Researcher: The target is a bacterial HMA domain-containing protein: MHTTQRLTIPIDGLGCGGALRAEGVLSRLPGVIRAYVNPATEMGYVEYDPGQFDLSHLRSALARAGFEAGPPSIR

The starting antibody Fv, with heavy (HC) and light (LC) chains each numbered sequentially, is: VH: QVQLVQSGAEVKKPGSSVKVSCKASGYTSTYDLVNWVRQAPGQGLEWMGWIIPYNGKTYYNPKFKGRVTITADKSTSTAYMELSSLRSEDTAVYYCAREYYGPAMEYWGQGTTVTVSS VL: DIVMTQSPDSLAVSLGERATINCRSSQSFSSSSSSNALEWYQQKPGQPPKLLIYKASTRASGVPDRFSGSGSGTDFTLTISSLQAEDVAVYYCFHNGSDLFTFGGGTKVEIK

Structure prediction before any mutation:
């Protein structure tokens, strides 16, 4: 059985090309099925498998790539 | 799920203002964008602007030349759109549309008819 | 400013046949995230719009498989593979990948 969940997260400090870079960071995290970062609103959207995705690593992964992210909101 | 309920129909005179409310019920996030979209009789959809309730950030369609103001009250899960200096061309149905943990307008209000006439 | 141009303005299609709706942006988008920030909405008379497709090709929950979206860059297509009576509606494309969010002009789909 395939179960997915969705979260949103604000990502500060996107610059030129930053949305694509942040999206790449999110997309490579284990358990992430789809990730999207909107360059206009600076919101990140992640669909993930909760059995594989480690939420505690989300903000630190973005921070290592140079982004500042707020706490995620989870459905 | 999520339901958006908008305030009732309005009849306004040219030069006045209207403020339409959009109350969300169900499981929502303050990160969900709230968009305002209008539709004049027999015409297409027109995007007016958005707000992110979390931080109050807004962006407006410049077509409205600063006549539109969008606000949000997080404590009541209600967004507002105010359109000032009304003209007959502003006669339309006004919709709020909200994201739901995704980048698209998944939930829509029922629409609020605003009629501007002398 | 980005203009989203839909074609045709209207089309009539026999039940069970394919309907194809095109949407073109006036400018190329600067990133793949922006070029995929394309949505399709269905609106039936007297109702609010309903989300069909987002990210150019992803069906929203509950949307039948006969609806598909494709394209990238400046050219996007909504296809209804086998038109049903309940598909009579106006269809709008919408771009939200840049500062100015923009609807296309709409395409009315009717049964021939």
């Amino acid at each position: 059985m395939h179960t997915t969940q969705r979260l949103t997260i604000p990502i500060d400090g996107l610059g030129c090309g930053g949305a694509l870079r942040a999206e790449g960071v999110l997309s490579r995290l284990p358990g992430v099925i789809r990730a999207y970062v909107n360059p206009a609103t600076e919101m990140g959207y992640v669909e993930y498998d909760p059995g594989q995705f480690d939420l505690s690593h989300l903000r630190s992964a973005l921070a290592r790539a140079g982004f500042e992210a707020g706490p995620p909101s989870i459905r | 799920q999520v339901q958006l309920v908008q305030s009732g129909a309005e009849v306004k005179k040219p030069g006045s203002s209207v403020k339409v409310s959009c109350k969300a019920s169900g499981y929502t996030s303050t990160y969900d964008l709230v968009n305002w979209v209008r539709q004049a009789p027999g015409q297409g959809l027109e995007w007016m602007g958005w707000i992110i309730p979390y931080n109050g950030k807004t962006y407006y369609n410049p077509k409205f030349k600063g006549r539109v103001t969008i606000t949000a009250d997080k404590s009541t899960s209600t967004a507002y759109m105010e359109l000032s200096s009304l003209r007959s061309e502003d006669t339309a149905v006004y919709y709020c549309a909200r994201e739901y943990y995704g980048p698209a307008m998944e939930y829509w209000g029922q629409g609020t008819t605003v009629t501007v006439s002398s | 400013d980005i203009v989203m141009t839909q074609s045709p303005d209207s089309l009539a299609v026999s039940l069970g046949e394919r309907a194809t709706i095109n949407c073109r942006s006036s400018q190329s988008f600067s990133s793949s995230s922006s070029s995929n920030a394309l949505e399709w909405y269905q609106q039936k008379p007297g109702q609010p719009p309903k989300l069909l497709i987002y990210k150019a090709s992803t069906r929203a929950s509950g949307v039948p498989d006969r609806f598909s979206g494709s394209g990238s860059g400046t050219d996007f297509t909504l296809t209804i593979s086998s038109l049903q009576a309940e598909d009579v509606a106006v269809y709008y494309c919408f771009h939200n990948g840049s500062d100015l969010f923009t609807f296309g002009g709409g395409t009315k789909v009717e049964i021939k």

Modeller: Every structure and binding outcome here is a prediction from a modelled interface, not a measurement.

Researcher: Does LC S33R weaken predicted binding?

Modeller: No, it looks unaffected. In CDR-L1, Ser33 hydrogen-bonds to Glu23 on a target helix. Arginine instead lies against target Leu20 and bonds to the backbone of target Val37. The exchange seems about even, so the starting sequence remains the working design.

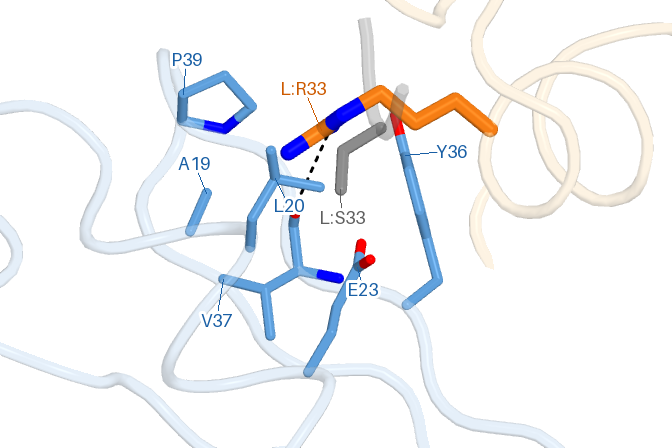
LC S33R near target Leu20, Glu23 and Val37, with the old side chain gray, the new one orange and the target's residues blue. Only one of the repeated predictions is pictured each time, with dashes for its possible hydrogen bonds; the text follows the consensus of the predictions, so the two can differ.

Researcher: Do HC Y101G and LC G97A together strengthen the hold on the target?

Modeller: Yes, predicted binding strengthens, and this becomes the working design. In CDR-H3, Tyr101 rests against target Leu7, Thr8 and Ser73 through Arg75, with a hydrogen bond to Ser73; glycine only grazes the area. Position 97 in CDR-L3 makes slight contact either way. Elsewhere, HC Asp32 gains a salt bridge to target Arg75, and HC Lys57 bonds to the backbone of target Ala40. Removing the ring may let the chains settle closer, but neither edit can be credited alone.

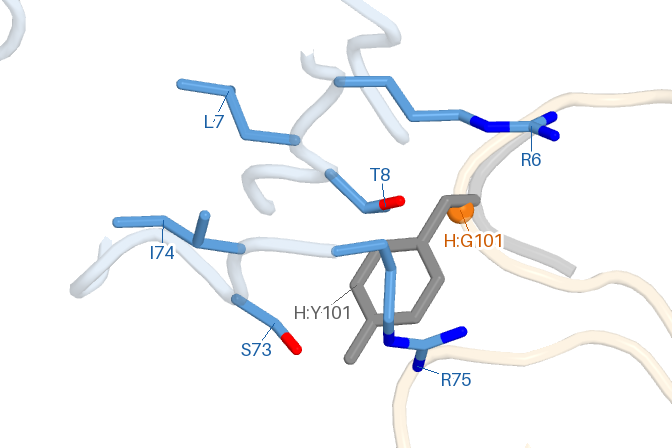
HC Y101G beside target Leu7, Thr8, Ser73, Ile74 and Arg75.

Researcher: Is the interaction likely to be reinforced by HC W50Y?

Modeller: No, it is likely left as is, so Trp50 stays. This CDR-H2 tryptophan covers Ala40 and Thr41 in a target loop. Tyrosine keeps only Thr41, and two LC contacts with the target helix lapse, yet the smaller ring appears sufficient.

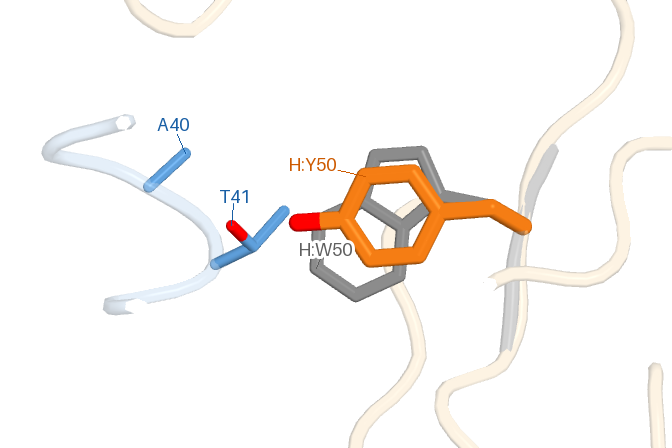
HC W50Y beside target Ala40 and Thr41.

Researcher: Would skipping the design with HC Y54N and HC G101F mean missing a better binder?

Modeller: No, predicted binding declines sharply, so both edits go. Tyr54 in CDR-H2 leans on target Pro10, and Gly101 sits lightly by target Arg6 through Thr8. The variant has no reliable modelled pose. Losing one ring or crowding in the other could be responsible, though the starting design accommodates tyrosine at 101.

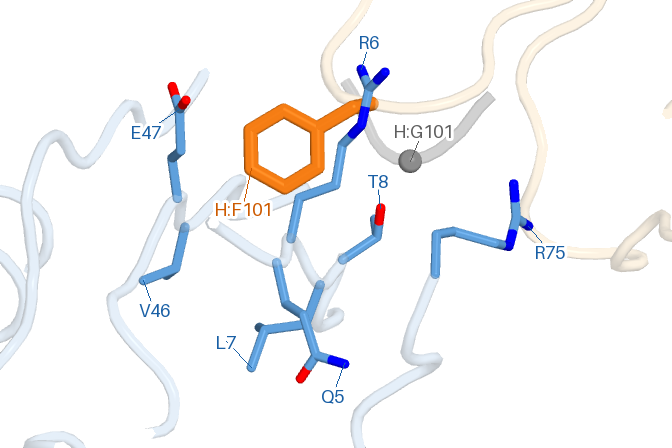
HC G101F laid onto the earlier design's pose, near target Arg6, Leu7, Thr8 and Arg75.

Researcher: Does the variant with HC D32E and HC Y54S show enhanced affinity over the working design?

Modeller: No, predicted affinity is greatly diminished, and neither is kept. Again no trustworthy pose emerges. Glutamate preserves the charge of Asp32 in CDR-H1, but its extra length might misalign the salt bridge to target Arg75. Serine offers target Pro10 no ring. Both designs replacing Tyr54 fare badly, which suggests it matters, although each carries a second edit.

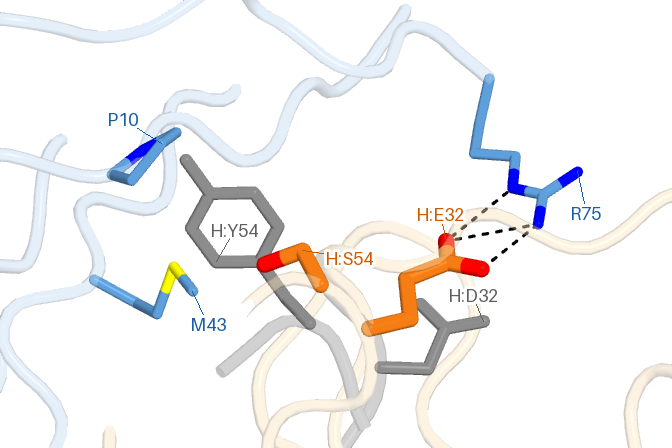
HC D32E and HC Y54S near target Pro10, Met43 and Arg75.

Researcher: How does LC S98A look for binding?

Modeller: Unremarkable, with predicted binding unchanged, so Ser98 stays. This CDR-L3 serine only brushes target Asn38 and Ala40, and alanine just Ala40. The hydroxyl seems to contribute little.

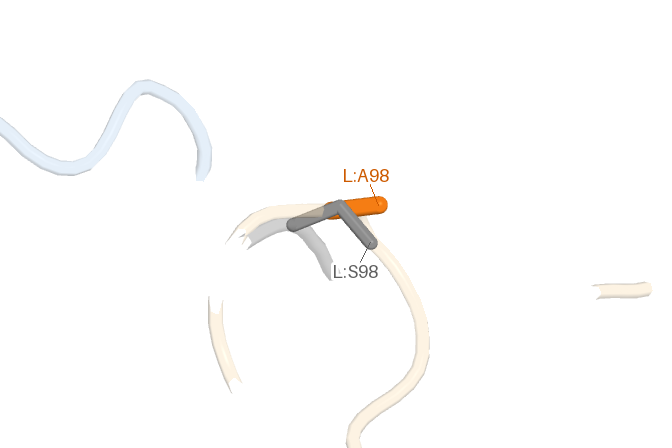
LC S98A, with no target residue close enough to be drawn.

Researcher: Does LC S32G weaken binding?

Modeller: No, it looks unaffected in the model, and the working design stands. Ser32 in CDR-L1 has no consistent target contact, and glycine merely skims target Leu20 and Glu23, so there is apparently little to lose.

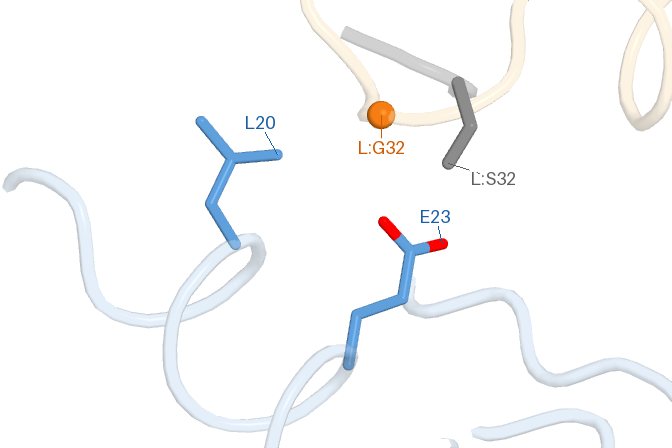
LC S32G near target Leu20 and Glu23.

Researcher: Do HC W50L and HC P103L strengthen the hold?

Modeller: No, predicted binding gets far weaker, and both are discarded. Trp50 covers target Ala40 and Thr41, while Pro103 in CDR-H3 nestles against Tyr36 and Tyr45 on the target's strands. With two leucines, the complex cannot be placed confidently. Leucine is hydrophobic too, but offers neither an aromatic face nor proline's backbone constraint. This pair cannot show which loss matters.

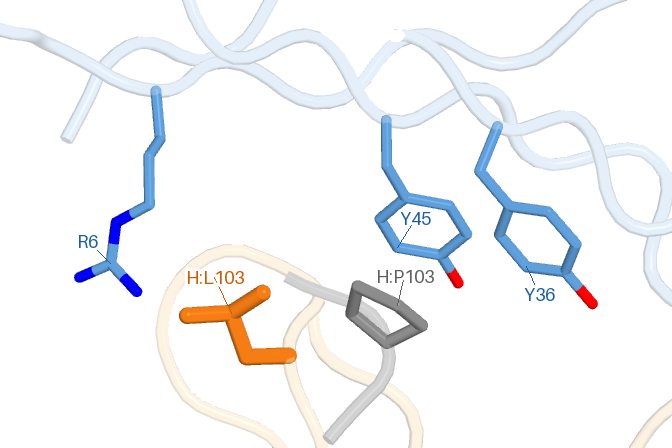
HC P103L near target Arg6, Tyr36 and Tyr45.

Researcher: Is the interaction likely to be reinforced by LC S33T with LC A97R?

Modeller: No, it is likely left as is, and neither carries forward. Where Ala97 makes little contact, arginine forms a salt bridge with target Glu23, lies along target Tyr36 and Pro39, and bonds to the target's Val37 backbone. However, Thr33 lacks serine's bond to Glu23, and LC Lys55 loses a salt bridge to target Glu47. Gains and losses may cancel.

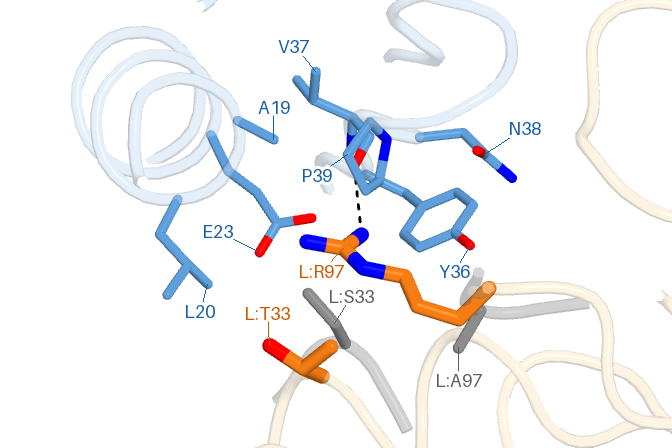
LC A97R and LC S33T near target Leu20, Glu23, Tyr36, Val37 and Pro39.

Researcher: Would skipping HC S29Y mean missing a better binder?

Modeller: No, predicted binding declines, so Ser29 stays. In CDR-H1 it hydrogen-bonds to target Ser73, whereas tyrosine finds no lasting partner. HC Tyr27 also loses its bond to the target's Ile74 backbone, and HC Tyr31 slips off target Thr8 and Met43. Despite new contacts elsewhere, the bulk seems to unsettle a loop suited to a small polar residue.

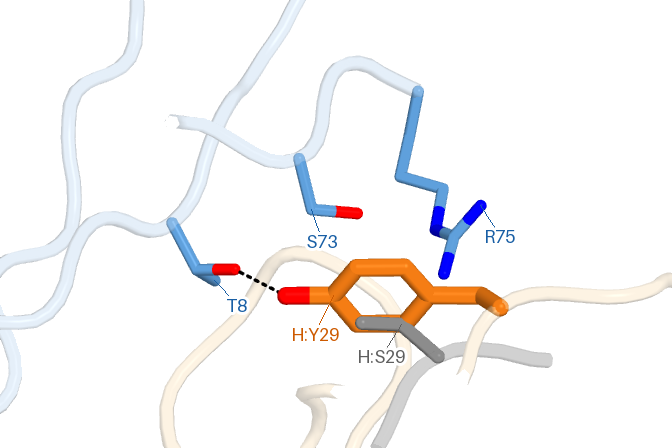
HC S29Y near target Thr8, Ser73 and Arg75.

Researcher: Does the LC A37V variant show enhanced affinity?

Modeller: Yes, predicted affinity is enhanced, and Val37 joins the working design. Alanine at this CDR-L1 position scarcely reaches target Tyr36, while valine's two methyl groups sit against it, plausibly filling a gap. LC Ala97 gains a backbone hydrogen bond to that tyrosine, and LC Ser31 takes over from LC Ser33 in bonding to target Glu23.

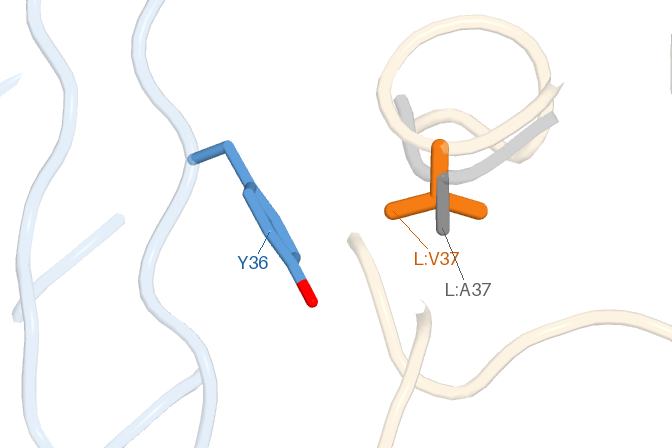
LC A37V beside target Tyr36.

Researcher: How do HC I52L and HC G102L look for binding?

Modeller: Promising: predicted binding improves, and both enter the working design. In CDR-H2, Ile52 contacts target Thr41, while leucine meets target Met43. In CDR-H3, Gly102 hardly engages the target, but leucine lies against its Arg6 and Glu47, whose carbon stems can support nonpolar contact. LC Tyr54 also gains a hydrogen bond to Glu47, though some CDR-L1 contacts fade. Better filling may explain the gain, but the two edits' shares are unknown.

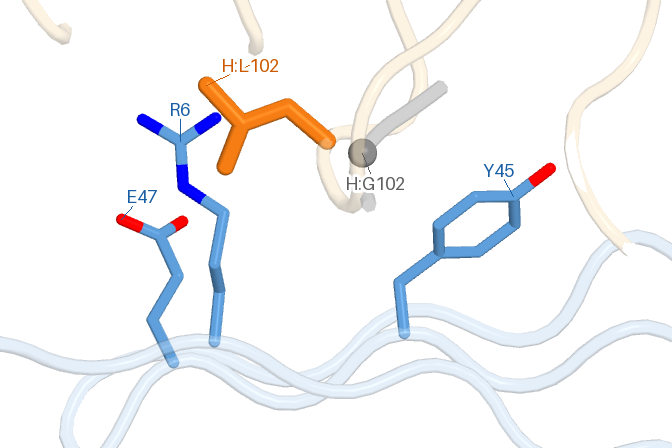
HC G102L among target Arg6, Tyr45 and Glu47.

Researcher: Does HC T28P weaken binding?

Modeller: No, it is predicted to be unaffected, and Thr28 stays. Both residues only graze target Arg75, and CDR-H1 appears to tolerate proline's stiffness here.

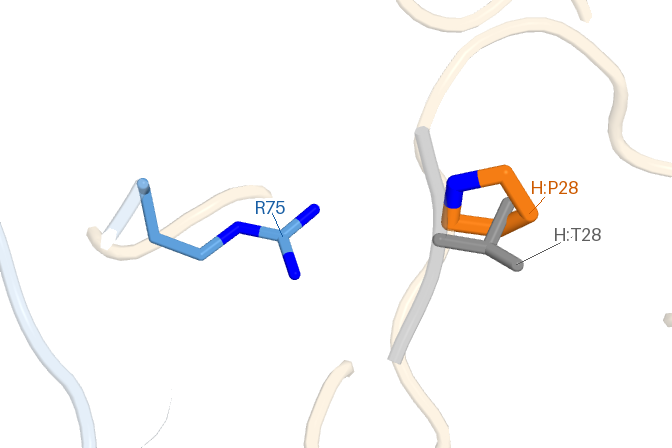
HC T28P near target Arg75.

Researcher: Does HC K57Y strengthen the hold?

Modeller: No, predicted binding gets much weaker, so Lys57 stays. This flexible CDR-H2 side chain hydrogen-bonds to the backbone of target Ala40, which tyrosine only skims. Losing that bond probably contributes, but with a few new contacts appearing elsewhere, the contacts don't fully explain so large a drop.

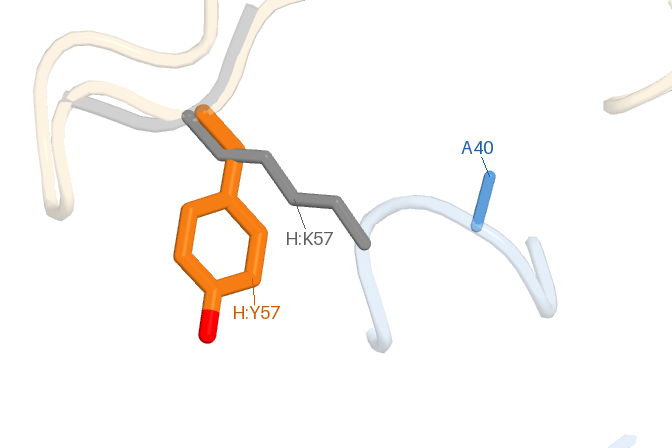
HC K57Y beside target Ala40.

Researcher: Is the interaction likely to be reinforced by HC T28A with LC S31M?

Modeller: No, it is likely left as is, and neither is adopted. Like threonine, HC Ala28 stays at the fringe of target Arg75. In CDR-L1, Ser31 by now only brushes target Leu20, and methionine finds no stable contact. Both positions look peripheral.

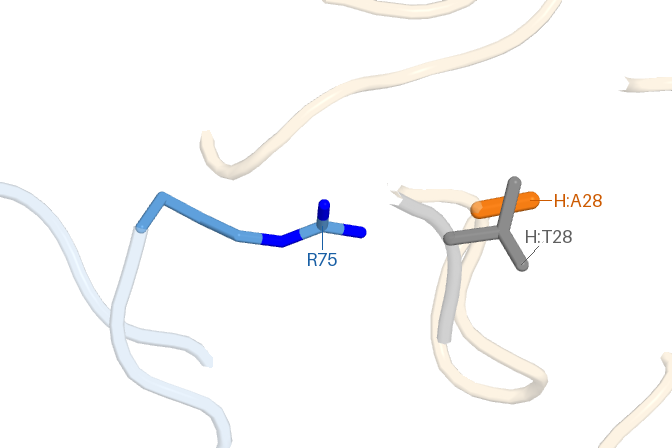
HC T28A near target Arg75.

Researcher: Would skipping HC P103L on its own mean missing a better binder?

Modeller: No, predicted binding declines steeply, with no dependable pose, so Pro103 stays. Its compact ring fits against target Tyr36 and Tyr45 and probably holds CDR-H3 in shape. This edit alone could account for the earlier double-leucine result, leaving the effect of HC W50L unknown.

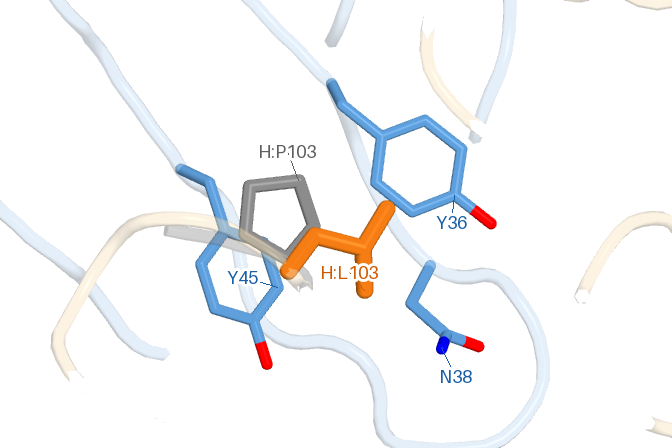
HC P103L near target Tyr36, Asn38 and Tyr45.

Researcher: Does the LC K55Y variant show enhanced affinity?

Modeller: Yes, enhanced in the prediction, and it becomes the working design. In CDR-L2, Lys55 lies against target Arg34 and bonds to the backbone of target Ala35. Tyrosine gives up that bond but contacts both Arg34 and target Tyr36, while LC Thr58 gains a hydrogen bond to Arg34. A neutral ring plausibly suits an arginine and a tyrosine better than another positive charge does.

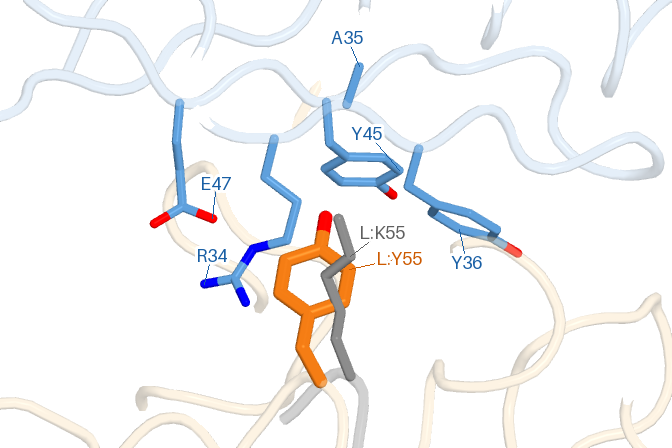
LC K55Y near target Arg34, Ala35 and Tyr36.

Researcher: How does LC V37M look for binding?

Modeller: Unremarkable, with predicted binding unchanged, so Val37 stays. Methionine rests on target Tyr36 as valine does. LC Tyr54 regains close contact with target Glu47, while LC Thr58 loses its bond to target Arg34. Extra length seems to add nothing once the gap is filled.

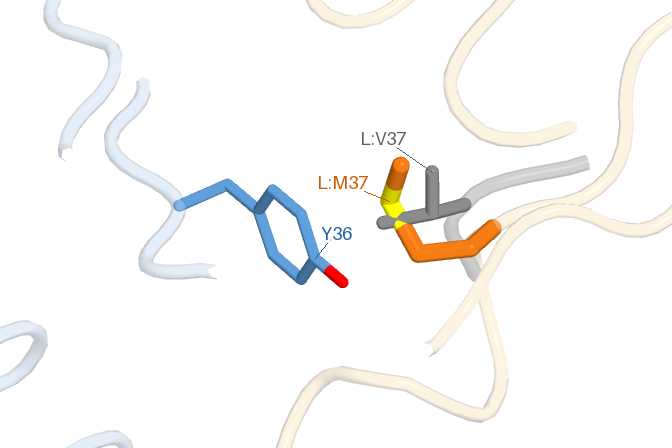
LC V37M beside target Tyr36.

Researcher: Which design is best overall?

Modeller: The one carrying HC I52L, Y101G and G102L with LC A37V, K55Y and G97A. It is predicted to bind far better than the start, with a confidently modelled interface: VH: QVQLVQSGAEVKKPGSSVKVSCKASGYTSTYDLVNWVRQAPGQGLEWMGWILPYNGKTYYNPKFKGRVTITADKSTSTAYMELSSLRSEDTAVYYCAREYGLPAMEYWGQGTTVTVSS VL: DIVMTQSPDSLAVSLGERATINCRSSQSFSSSSSSNVLEWYQQKPGQPPKLLIYYASTRASGVPDRFSGSGSGTDFTLTISSLQAEDVAVYYCFHNASDLFTFGGGTKVEIK

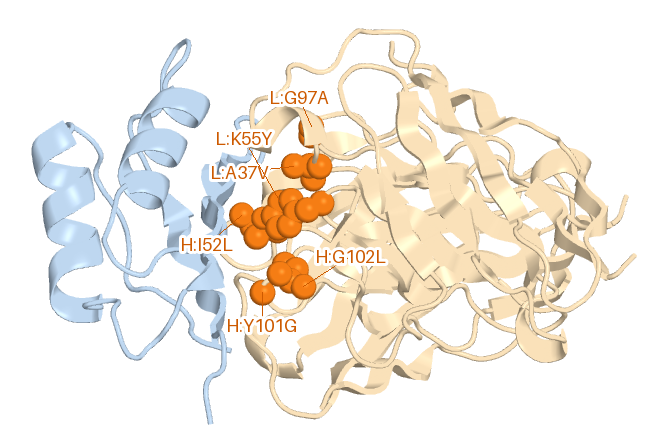
The final complex, with the target pale blue, the binder pale orange and side chains that differ from the start as orange spheres.

Researcher: What does this target want from a binder?

Modeller: The predictions favor close, largely nonpolar cover of its strands. Around target Tyr36, that means proline at HC 103, valine or methionine at LC 37, and an aromatic ring at LC 55 that also meets target Arg34. Glycine at HC 101 and leucines at HC 52 and 102 are favored too, though each comes from a paired edit. HC Tyr31 and Tyr54 cover target Pro10, and either tryptophan or tyrosine at HC 50 serves target Thr41.

Around that core, the models favor well-placed polar partners: HC Ser29 for target Ser73, HC Asp32 for Arg75, HC Lys57 for the Ala40 backbone, HC Glu99 for Tyr45 and HC Glu106 for Arg6. HC 28 and LC 31 to 33 and 98 tolerate the edits tried, without predicted gain. The predictions argue against tyrosine at HC 29 or 57, leucine at HC 103 and, less certainly, a small polar residue in place of HC Tyr54.